Antibody variants against a bacterial class II ribonucleotide reductase

Target, class II ribonucleotide reductase (possibly a single domain): MQVLVLYSRQGCCLCEGLEQRLIALNLAGLGITLQVIDIDGQDVSPELKARYDLEVPVLVAQGRELPRVSPRLSSEGLFNWLHKVLVDSGLM

Starting antibody Fv, with heavy (HC) and light (LC) chains each numbered sequentially: VH: QVQLVQSGAEVKKPGASVKVSCKASGYTFTDYAINWVRQAPRQGLEWMGMILSNSGSTRYAQKFKDRVTMTRDTSTSTVYMELSSLRSEDTAVYYCARLPGYFYNDDDFPYWGQGTLVTVSS VL: DIVMTQTPLSLSVTPGQPASISCRSSESLDIPGYPPGLYWYLHKPGQPPQLLIYLVSNRASGVPDRFSGSGSGTDFTLKISRVEAEDVGVYYCMQMRYAPYTFGGGTKVEIK

The predicted pose of the binder on its target:
Amino acid sequence: MQVLVLYSRQGCCLCEGLEQRLIALNLAGLGITLQVIDIDGQDVSPELKARYDLEVPVLVAQGRELPRVSPRLSSEGLFNWLHKVLVDSGLM
Amino acid sequence: QVQLVQSGAEVKKPGASVKVSCKASGYTFTDYAINWVRQAPRQGLEWMGMILSNSGSTRYAQKFKDRVTMTRDTSTSTVYMELSSLRSEDTAVYYCARLPGYFYNDDDFPYWGQGTLVTVSS
Amino acid sequence: DIVMTQTPLSLSVTPGQPASISCRSSESLDIPGYPPGLYWYLHKPGQPPQLLIYLVSNRASGVPDRFSGSGSGTDFTLKISRVEAEDVGVYYCMQMRYAPYTFGGGTKVEIK
Repeated sequence: MQVLVLYSRQGCCLCEGLEQRLIALNLAGLGITLQVIDIDGQDVSPELKARYDLEVPVLVAQGRELPRVSPRLSSEGLFNWLHKVLVDSGLM
Repeated sequence: QVQLVQSGAEVKKPGASVKVSCKASGYTFTDYAINWVRQAPRQGLEWMGMILSNSGSTRYAQKFKDRVTMTRDTSTSTVYMELSSLRSEDTAVYYCARLPGYFYNDDDFPYWGQGTLVTVSS
Repeated sequence: DIVMTQTPLSLSVTPGQPASISCRSSESLDIPGYPPGLYWYLHKPGQPPQLLIYLVSNRASGVPDRFSGSGSGTDFTLKISRVEAEDVGVYYCMQMRYAPYTFGGGTKVEIK
């Protein structure tokens, strides 16, 4: 299973909305598990926090940042978007 | 049809607690957060907090942080808001709501409960 | 906490005339690649709040096209091109960039 990383922050509406949408998907059907990283967490380096402080939410797969997801997508649209992005990035 | 149905009006004395329920139907309960918003007489709208239905994680307005507890029961698709140490200033209509976030399409249309009047009087 | 400041506090409008309501946030609501998390509601007595505009400029389903929203950063505007009797109520802006989410203080719109 590949890991899809979501860099996030508590209380960020867009971050928490994206997380909820991703949890609702059949990520296992894409060979993916979701890992959520709180950039304000105690185990997060100052470099990582500085990188994403104004950018969250950010999706990363195999060290590559993915494009911004459209907030207008349905659940099916989000699943298809994620599949397409991973294919187009050479990660699937 | 999406519905949010709240428990009935309550009359409480100062210092008591109130627990308002909000039962969701017509959508996948765990896909959306539930927010609580109140309006006291002749006052503006006030956001109290929210609960992420899937995880049960909560975010509270600072004003209520020490007195409010939000919980959910996924088996009944119900959210609860409990406000303790009630004061006369807590007299208000309390709403639960599925509010629009960033992910908004026809399936994400906002829905509000009917409101629950809580009256705090001595 | 992000403070939302609305002006004016009230408007008295001749029917058919335009109205404009300003909302300013204490912090930028911008997120790179996304619209700001800024929403407009109309609240009429005895009803739950009604969503008018989501994400700055998008009309909610069933909202007439005389309502429009604009803005970025810290400054946002709701415009009503021609005020009608049914538009009476209290208008609120709301930010949902970060919890705690916050409403503006409200703008009461009346017909004169």

All structures and binding outcomes described here are computed predictions, not measurements.

Mutant 1. HC Y102G removes a CDR-H3 ring that rests against the target's Cys13 and Leu14. Predicted affinity appears far lower than that of the starting design, which remains the baseline. No reliable bound arrangement emerges. Glycine probably leaves these nonpolar residues uncovered and makes the loop more flexible.

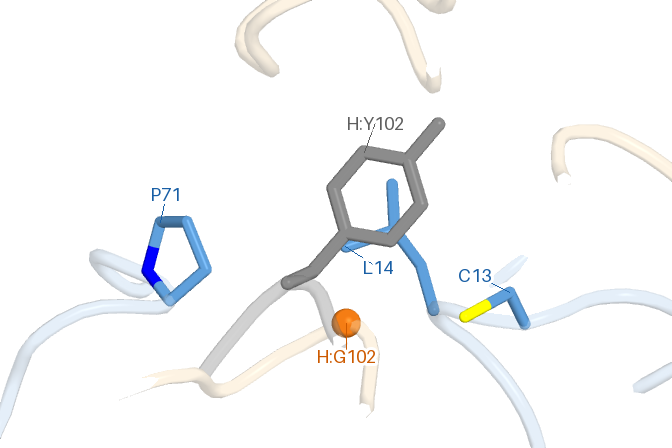
HC Y102G beside Cys13, Leu14 and Pro71, with the old side chain in gray, the new in orange and target residues in blue. Here and below, any dashes link polar atoms that lie close in one sampled model; the description keeps to bonds found in a majority of the models.

Mutant 2. LC Y98M replaces a CDR-L3 tyrosine lying against the target's Arg9 and Cys12. With this swap, the modelled interaction is stronger than the baseline's, and the change is carried forward. Methionine keeps both contacts and adds the target's Gly11, suggesting that a flexible chain follows this loop more closely than a rigid ring.

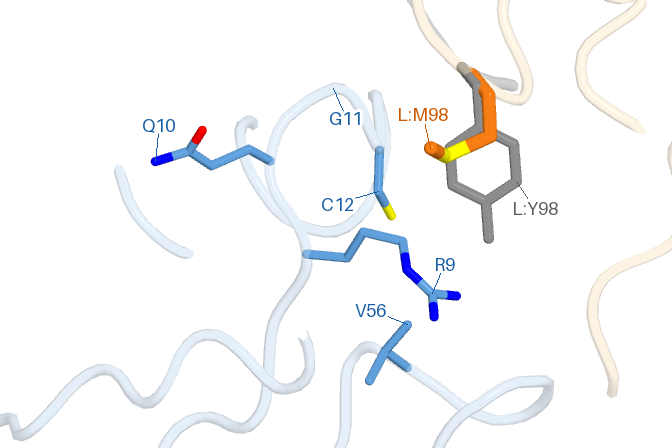
LC Y98M with target residues Arg9, Gln10, Gly11 and Cys12.

Mutant 3. HC F103Y adds a hydroxyl to the CDR-H3 ring seated among the target's Leu14, Gly17, Leu18, Arg21 and Pro71. The mutant is predicted to bind less tightly than the baseline and is dropped. Tyrosine touches the same residues, but HC Asn105 loses its hydrogen bond to the backbone of target Leu73. Accommodating a hydroxyl in this largely nonpolar pocket may displace the binder's loop.

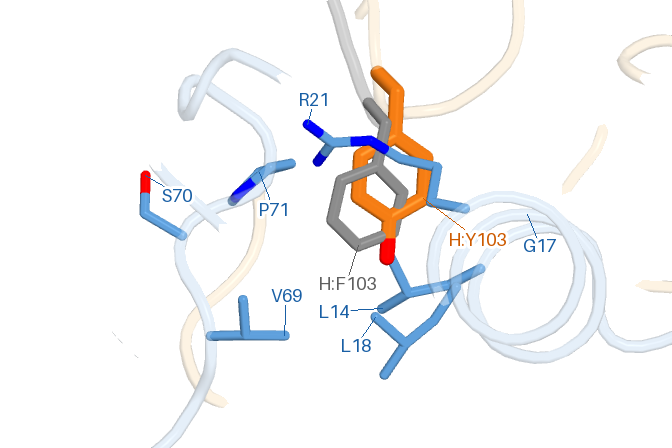
HC F103Y among target residues Leu14, Gly17, Leu18, Arg21 and Pro71.

Mutant 4. LC M96K exchanges a CDR-L3 methionine that contacts the target's Cys13. Placed in the baseline, the swap seems unfavorable to predicted binding, so methionine stays. Lysine still reaches Cys13, and the contacts alone do not explain the decline. One plausible cost is the partial burial of a positive charge.

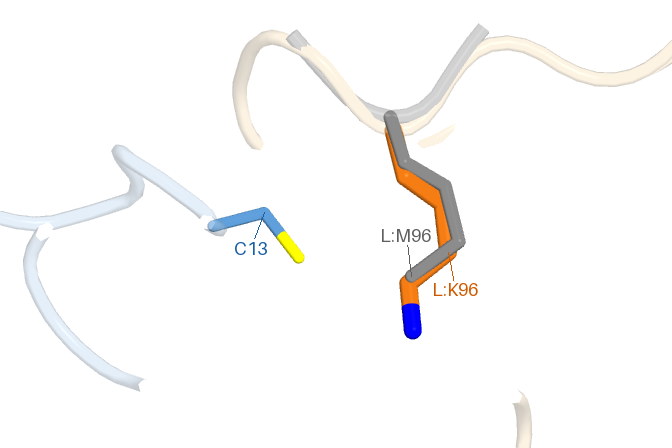
LC M96K next to the target's Cys13.

Mutant 5. HC G101Q and HC Y104W enlarge two CDR-H3 residues: the glycine grazes the target's Cys13, and the tyrosine skims its Pro71 and Arg72. Computed affinity falls sharply relative to the baseline, and neither swap is kept. HC Gln101 only brushes target Gln20, while HC Trp104 forms a hydrogen bond with Pro71, backbone to backbone. HC Phe103 gains contact with target Ser70, but HC Asn105 loses its bond to target Leu73. The loop may be distorted, though neither swap can be blamed individually.

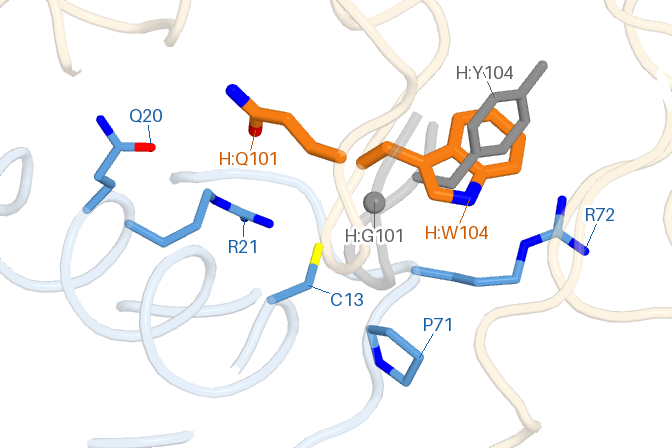
HC G101Q and Y104W with target residues Cys13, Gln20, Pro71 and Arg72.

Mutant 6. HC Y102V puts a short, branched side chain in place of the ring covering the target's Cys13 and Leu14. Expected affinity appears far below that of the baseline, which stands. The complex cannot be modelled with confidence. Taken with the glycine result, this suggests that the site needs tyrosine's reach or flat face, which a small hydrophobic group cannot supply.

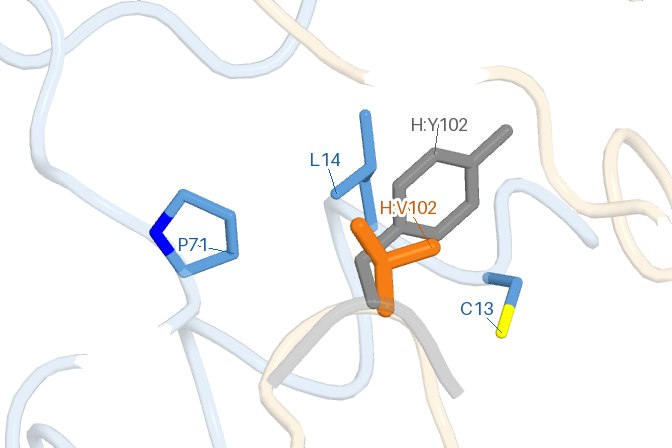
HC Y102V near target residues Cys13, Leu14 and Pro71.

Mutant 7. LC Y34W is paired with LC A99Q. The CDR-L1 tyrosine contacts the target's Leu14, Arg68, Val69 and Pro71 and hydrogen-bonds to the Val69 backbone; the CDR-L3 alanine sits against target Gly11, their backbones hydrogen-bonded. Carrying both swaps, the binder forms a much weaker predicted interaction than the baseline, and both are discarded. Its placement is too uncertain to assign contacts. Either larger side chain could crowd a close-fitting site.

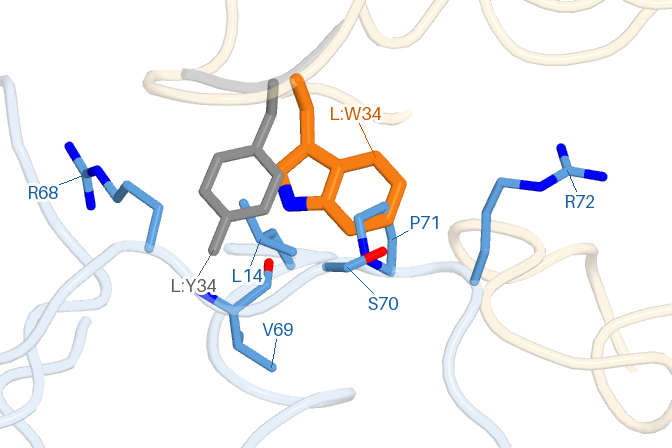
LC Y34W, superimposed on the earlier design's pose, with target residues Leu14, Arg68, Val69 and Pro71.

Mutant 8. HC D31V replaces a CDR-H1 aspartate in marginal contact with Gln20 and Ala24 on a target helix. This mutant is predicted to bind more tightly and becomes the baseline. The valine's backbone hydrogen-bonds to Gln20, while HC Leu52 and HC Asn54 settle against target Glu16 and Gln20, respectively. Since these gains involve backbone and neighboring residues, the benefit may be indirect, with removal of the charge letting the HC sit closer to the helix.

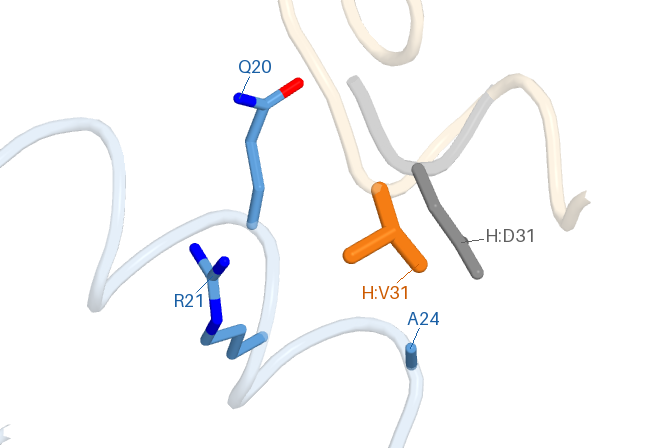
HC D31V beside target residues Gln20, Arg21 and Ala24.

Mutant 9. HC N105D and LC P32S alter an asparagine that hydrogen-bonds to the backbone of target Leu73 and a CDR-L1 proline whose backbone bonds to target Arg68. In the model, the pair seems unfavorable to binding, and the baseline is retained. Serine keeps the Arg68 bond and adds one to target Glu55. Aspartate gives up Leu73 and merely grazes target Arg72 and Ser74, while HC Val31 loses its bond to target Gln20. Aspartate's inability to donate a hydrogen bond to a backbone carbonyl could be responsible, but the swaps are not tested separately.

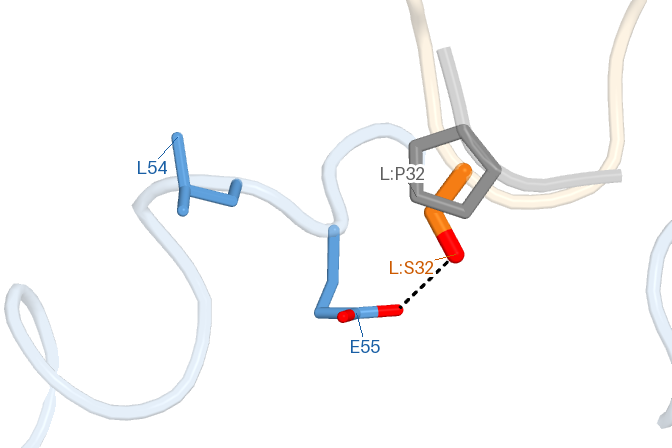
LC P32S with target residues Leu54 and Glu55.

Mutant 10. HC F103Q substitutes a polar amide for the ring lodged among the target's Leu14, Gly17, Leu18, Arg21 and Pro71. Computed affinity decreases relative to the baseline, so phenylalanine stays. Glutamine retains only Arg21. Also lost are the hydrogen bonds from HC Val31 to target Gln20 and from HC Tyr104 to Pro71, and the salt bridge from HC Asp108 to Arg21. The ring likely serves as an anchor that positions its neighbors.

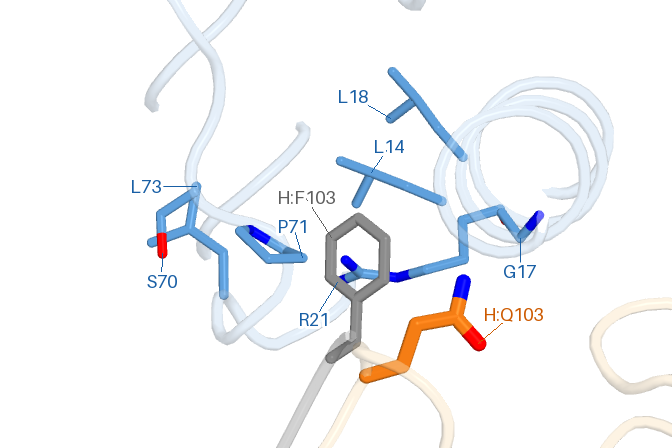
HC F103Q among target residues Leu14, Gly17, Leu18, Arg21 and Pro71.

Mutant 11. LC Y34F and LC Y101D change two tyrosines. The first contacts the target's Leu14, Arg68, Val69 and Pro71 and bonds to the Val69 backbone; the second, in CDR-L3, leans on target Cys13. Predicted affinity appears far lower than the baseline's, and the pair is set aside. No dependable bound structure results. Phenylalanine lacks the hydrogen-bonding hydroxyl, and aspartate trades a ring for a charge, so either or both could account for the loss.

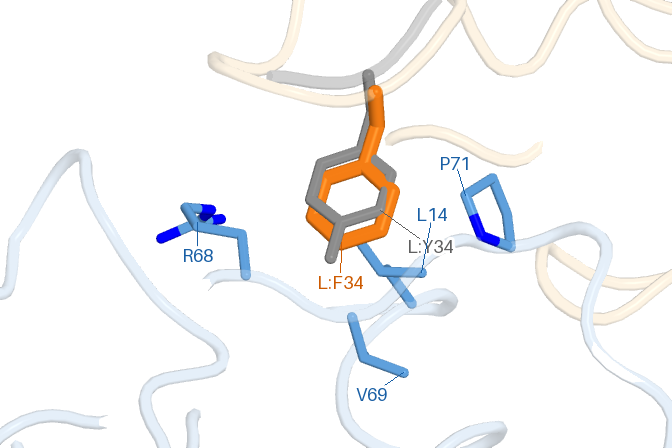
LC Y34F with target residues Leu14, Arg68, Val69 and Pro71.

Mutant 12. HC A33Q lengthens a CDR-H1 alanine that scarcely reaches the target's Gln20. With this swap, the modelled interaction roughly matches that of the baseline, which is unchanged. Glutamine makes only glancing contact with target Cys13 and Gln20, and HC Val31 loses its Gln20 bond. There seems to be room for a longer side chain here, but little for it to grip.

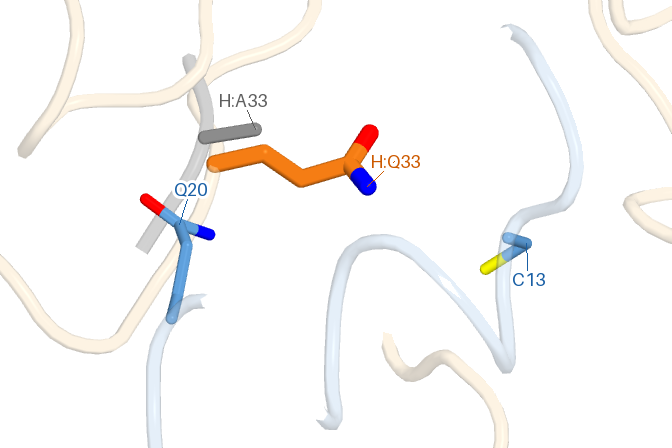
HC A33Q near target residues Cys13 and Gln20.

Mutant 13. HC A33S adds a hydroxyl to the same alanine at the fringe of target Gln20. The mutant is expected to bind about as tightly as the baseline, and alanine is kept. Serine hydrogen-bonds to Gln20 while HC Val31 ceases to, so one bond may simply stand in for another.

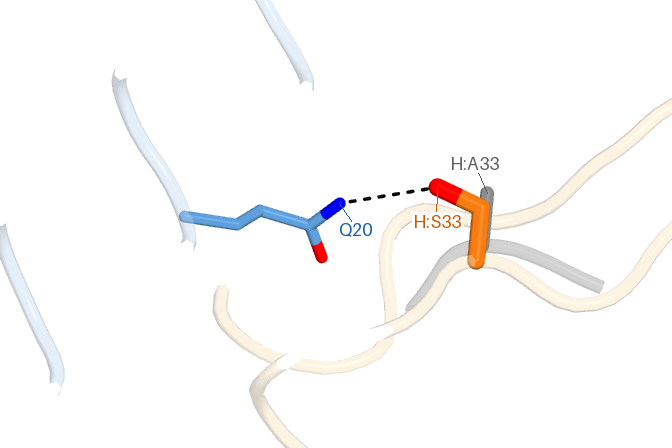
HC A33S beside the target's Gln20.

Mutant 14. LC I31Q and LC R97W replace a CDR-L1 isoleucine lightly touching the target's Leu14 and Val56, and a CDR-L3 arginine whose backbone hydrogen-bonds to that of target Cys13. Together they seem favorable to predicted binding, and both enter the baseline. Glutamine fits against Leu14 and bonds to the Val56 backbone, tryptophan preserves the Cys13 bond, and LC Pro32 loses its bond to target Arg68. Glutamine's combination of a nonpolar stem and a polar tip offers one explanation, although neither swap's contribution is isolated.

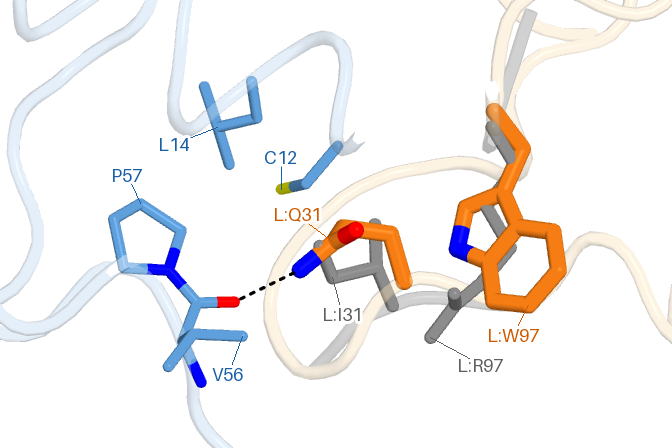
LC I31Q and R97W with target residues Cys12, Leu14, Val56 and Pro57.

Mutant 15. HC F103H replaces the phenylalanine now surrounded by the target's Leu14, Gly17, Leu18, Arg21, Val69 and Pro71. Computed affinity drops steeply relative to the baseline, and the swap is rejected. The model finds no trustworthy binding geometry. Histidine is aromatic but, like tyrosine and glutamine, more polar than phenylalanine, which probably suits this pocket poorly.

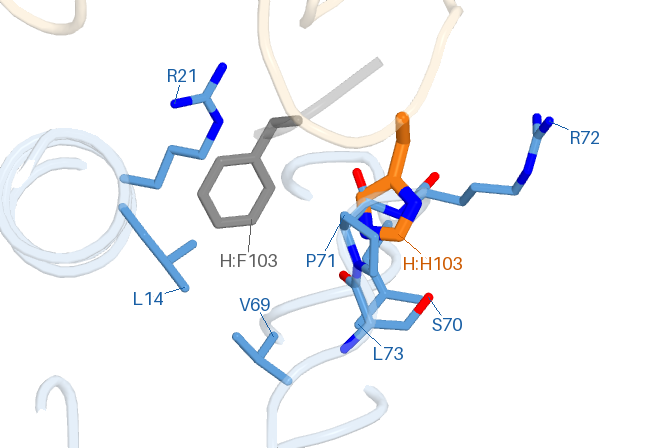
HC F103H, superimposed on the earlier design's pose, with target residues Leu14, Arg21, Val69 and Pro71.

The best design of the series carries HC D31V with LC I31Q, R97W and Y98M. It is predicted to bind far better than the starting design, and its interface is modelled with confidence.

Final sequence: VH: QVQLVQSGAEVKKPGASVKVSCKASGYTFTVYAINWVRQAPRQGLEWMGMILSNSGSTRYAQKFKDRVTMTRDTSTSTVYMELSSLRSEDTAVYYCARLPGYFYNDDDFPYWGQGTLVTVSS VL: DIVMTQTPLSLSVTPGQPASISCRSSESLDQPGYPPGLYWYLHKPGQPPQLLIYLVSNRASGVPDRFSGSGSGTDFTLKISRVEAEDVGVYYCMQMWMAPYTFGGGTKVEIK

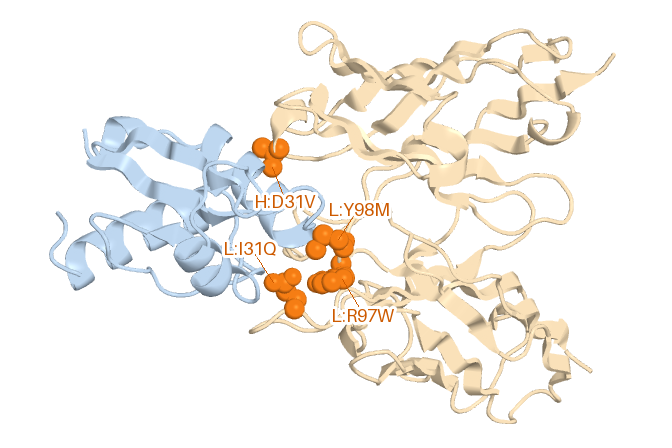
The whole final complex, with the target in pale blue, the binder in pale orange and side chains that differ from the start as orange spheres.

The predictions favor a binder that covers the target's Cys13, Leu14 and adjoining pocket with large, uncharged side chains. Phenylalanine is preferred at HC 103, tyrosine at HC 102 and methionine at LC 96. LC Tyr34 and LC Tyr101 also appear worth keeping, although that evidence comes from paired swaps.

Around this core, the favored design hydrogen-bonds to the target's backbone through HC Tyr104 and Asn105 and LC Gln31, Tyr34, Trp97 and Ala99. HC Arg59 and HC Asp108 form salt bridges with target Glu16 and Arg21, respectively. The predictions prefer flexible methionine at LC 98, valine over aspartate at HC 31, and LC Gln31 together with LC Trp97, while HC 33 accepts alanine, serine or glutamine about equally.

They disfavor shrinking HC 102, adding polarity at HC 103 and placing a positive charge at LC 96. With less certainty about the individual positions, they also count against enlarging HC 101 and 104 or LC 34 and 99 together, and against aspartate at HC 105 or LC 101.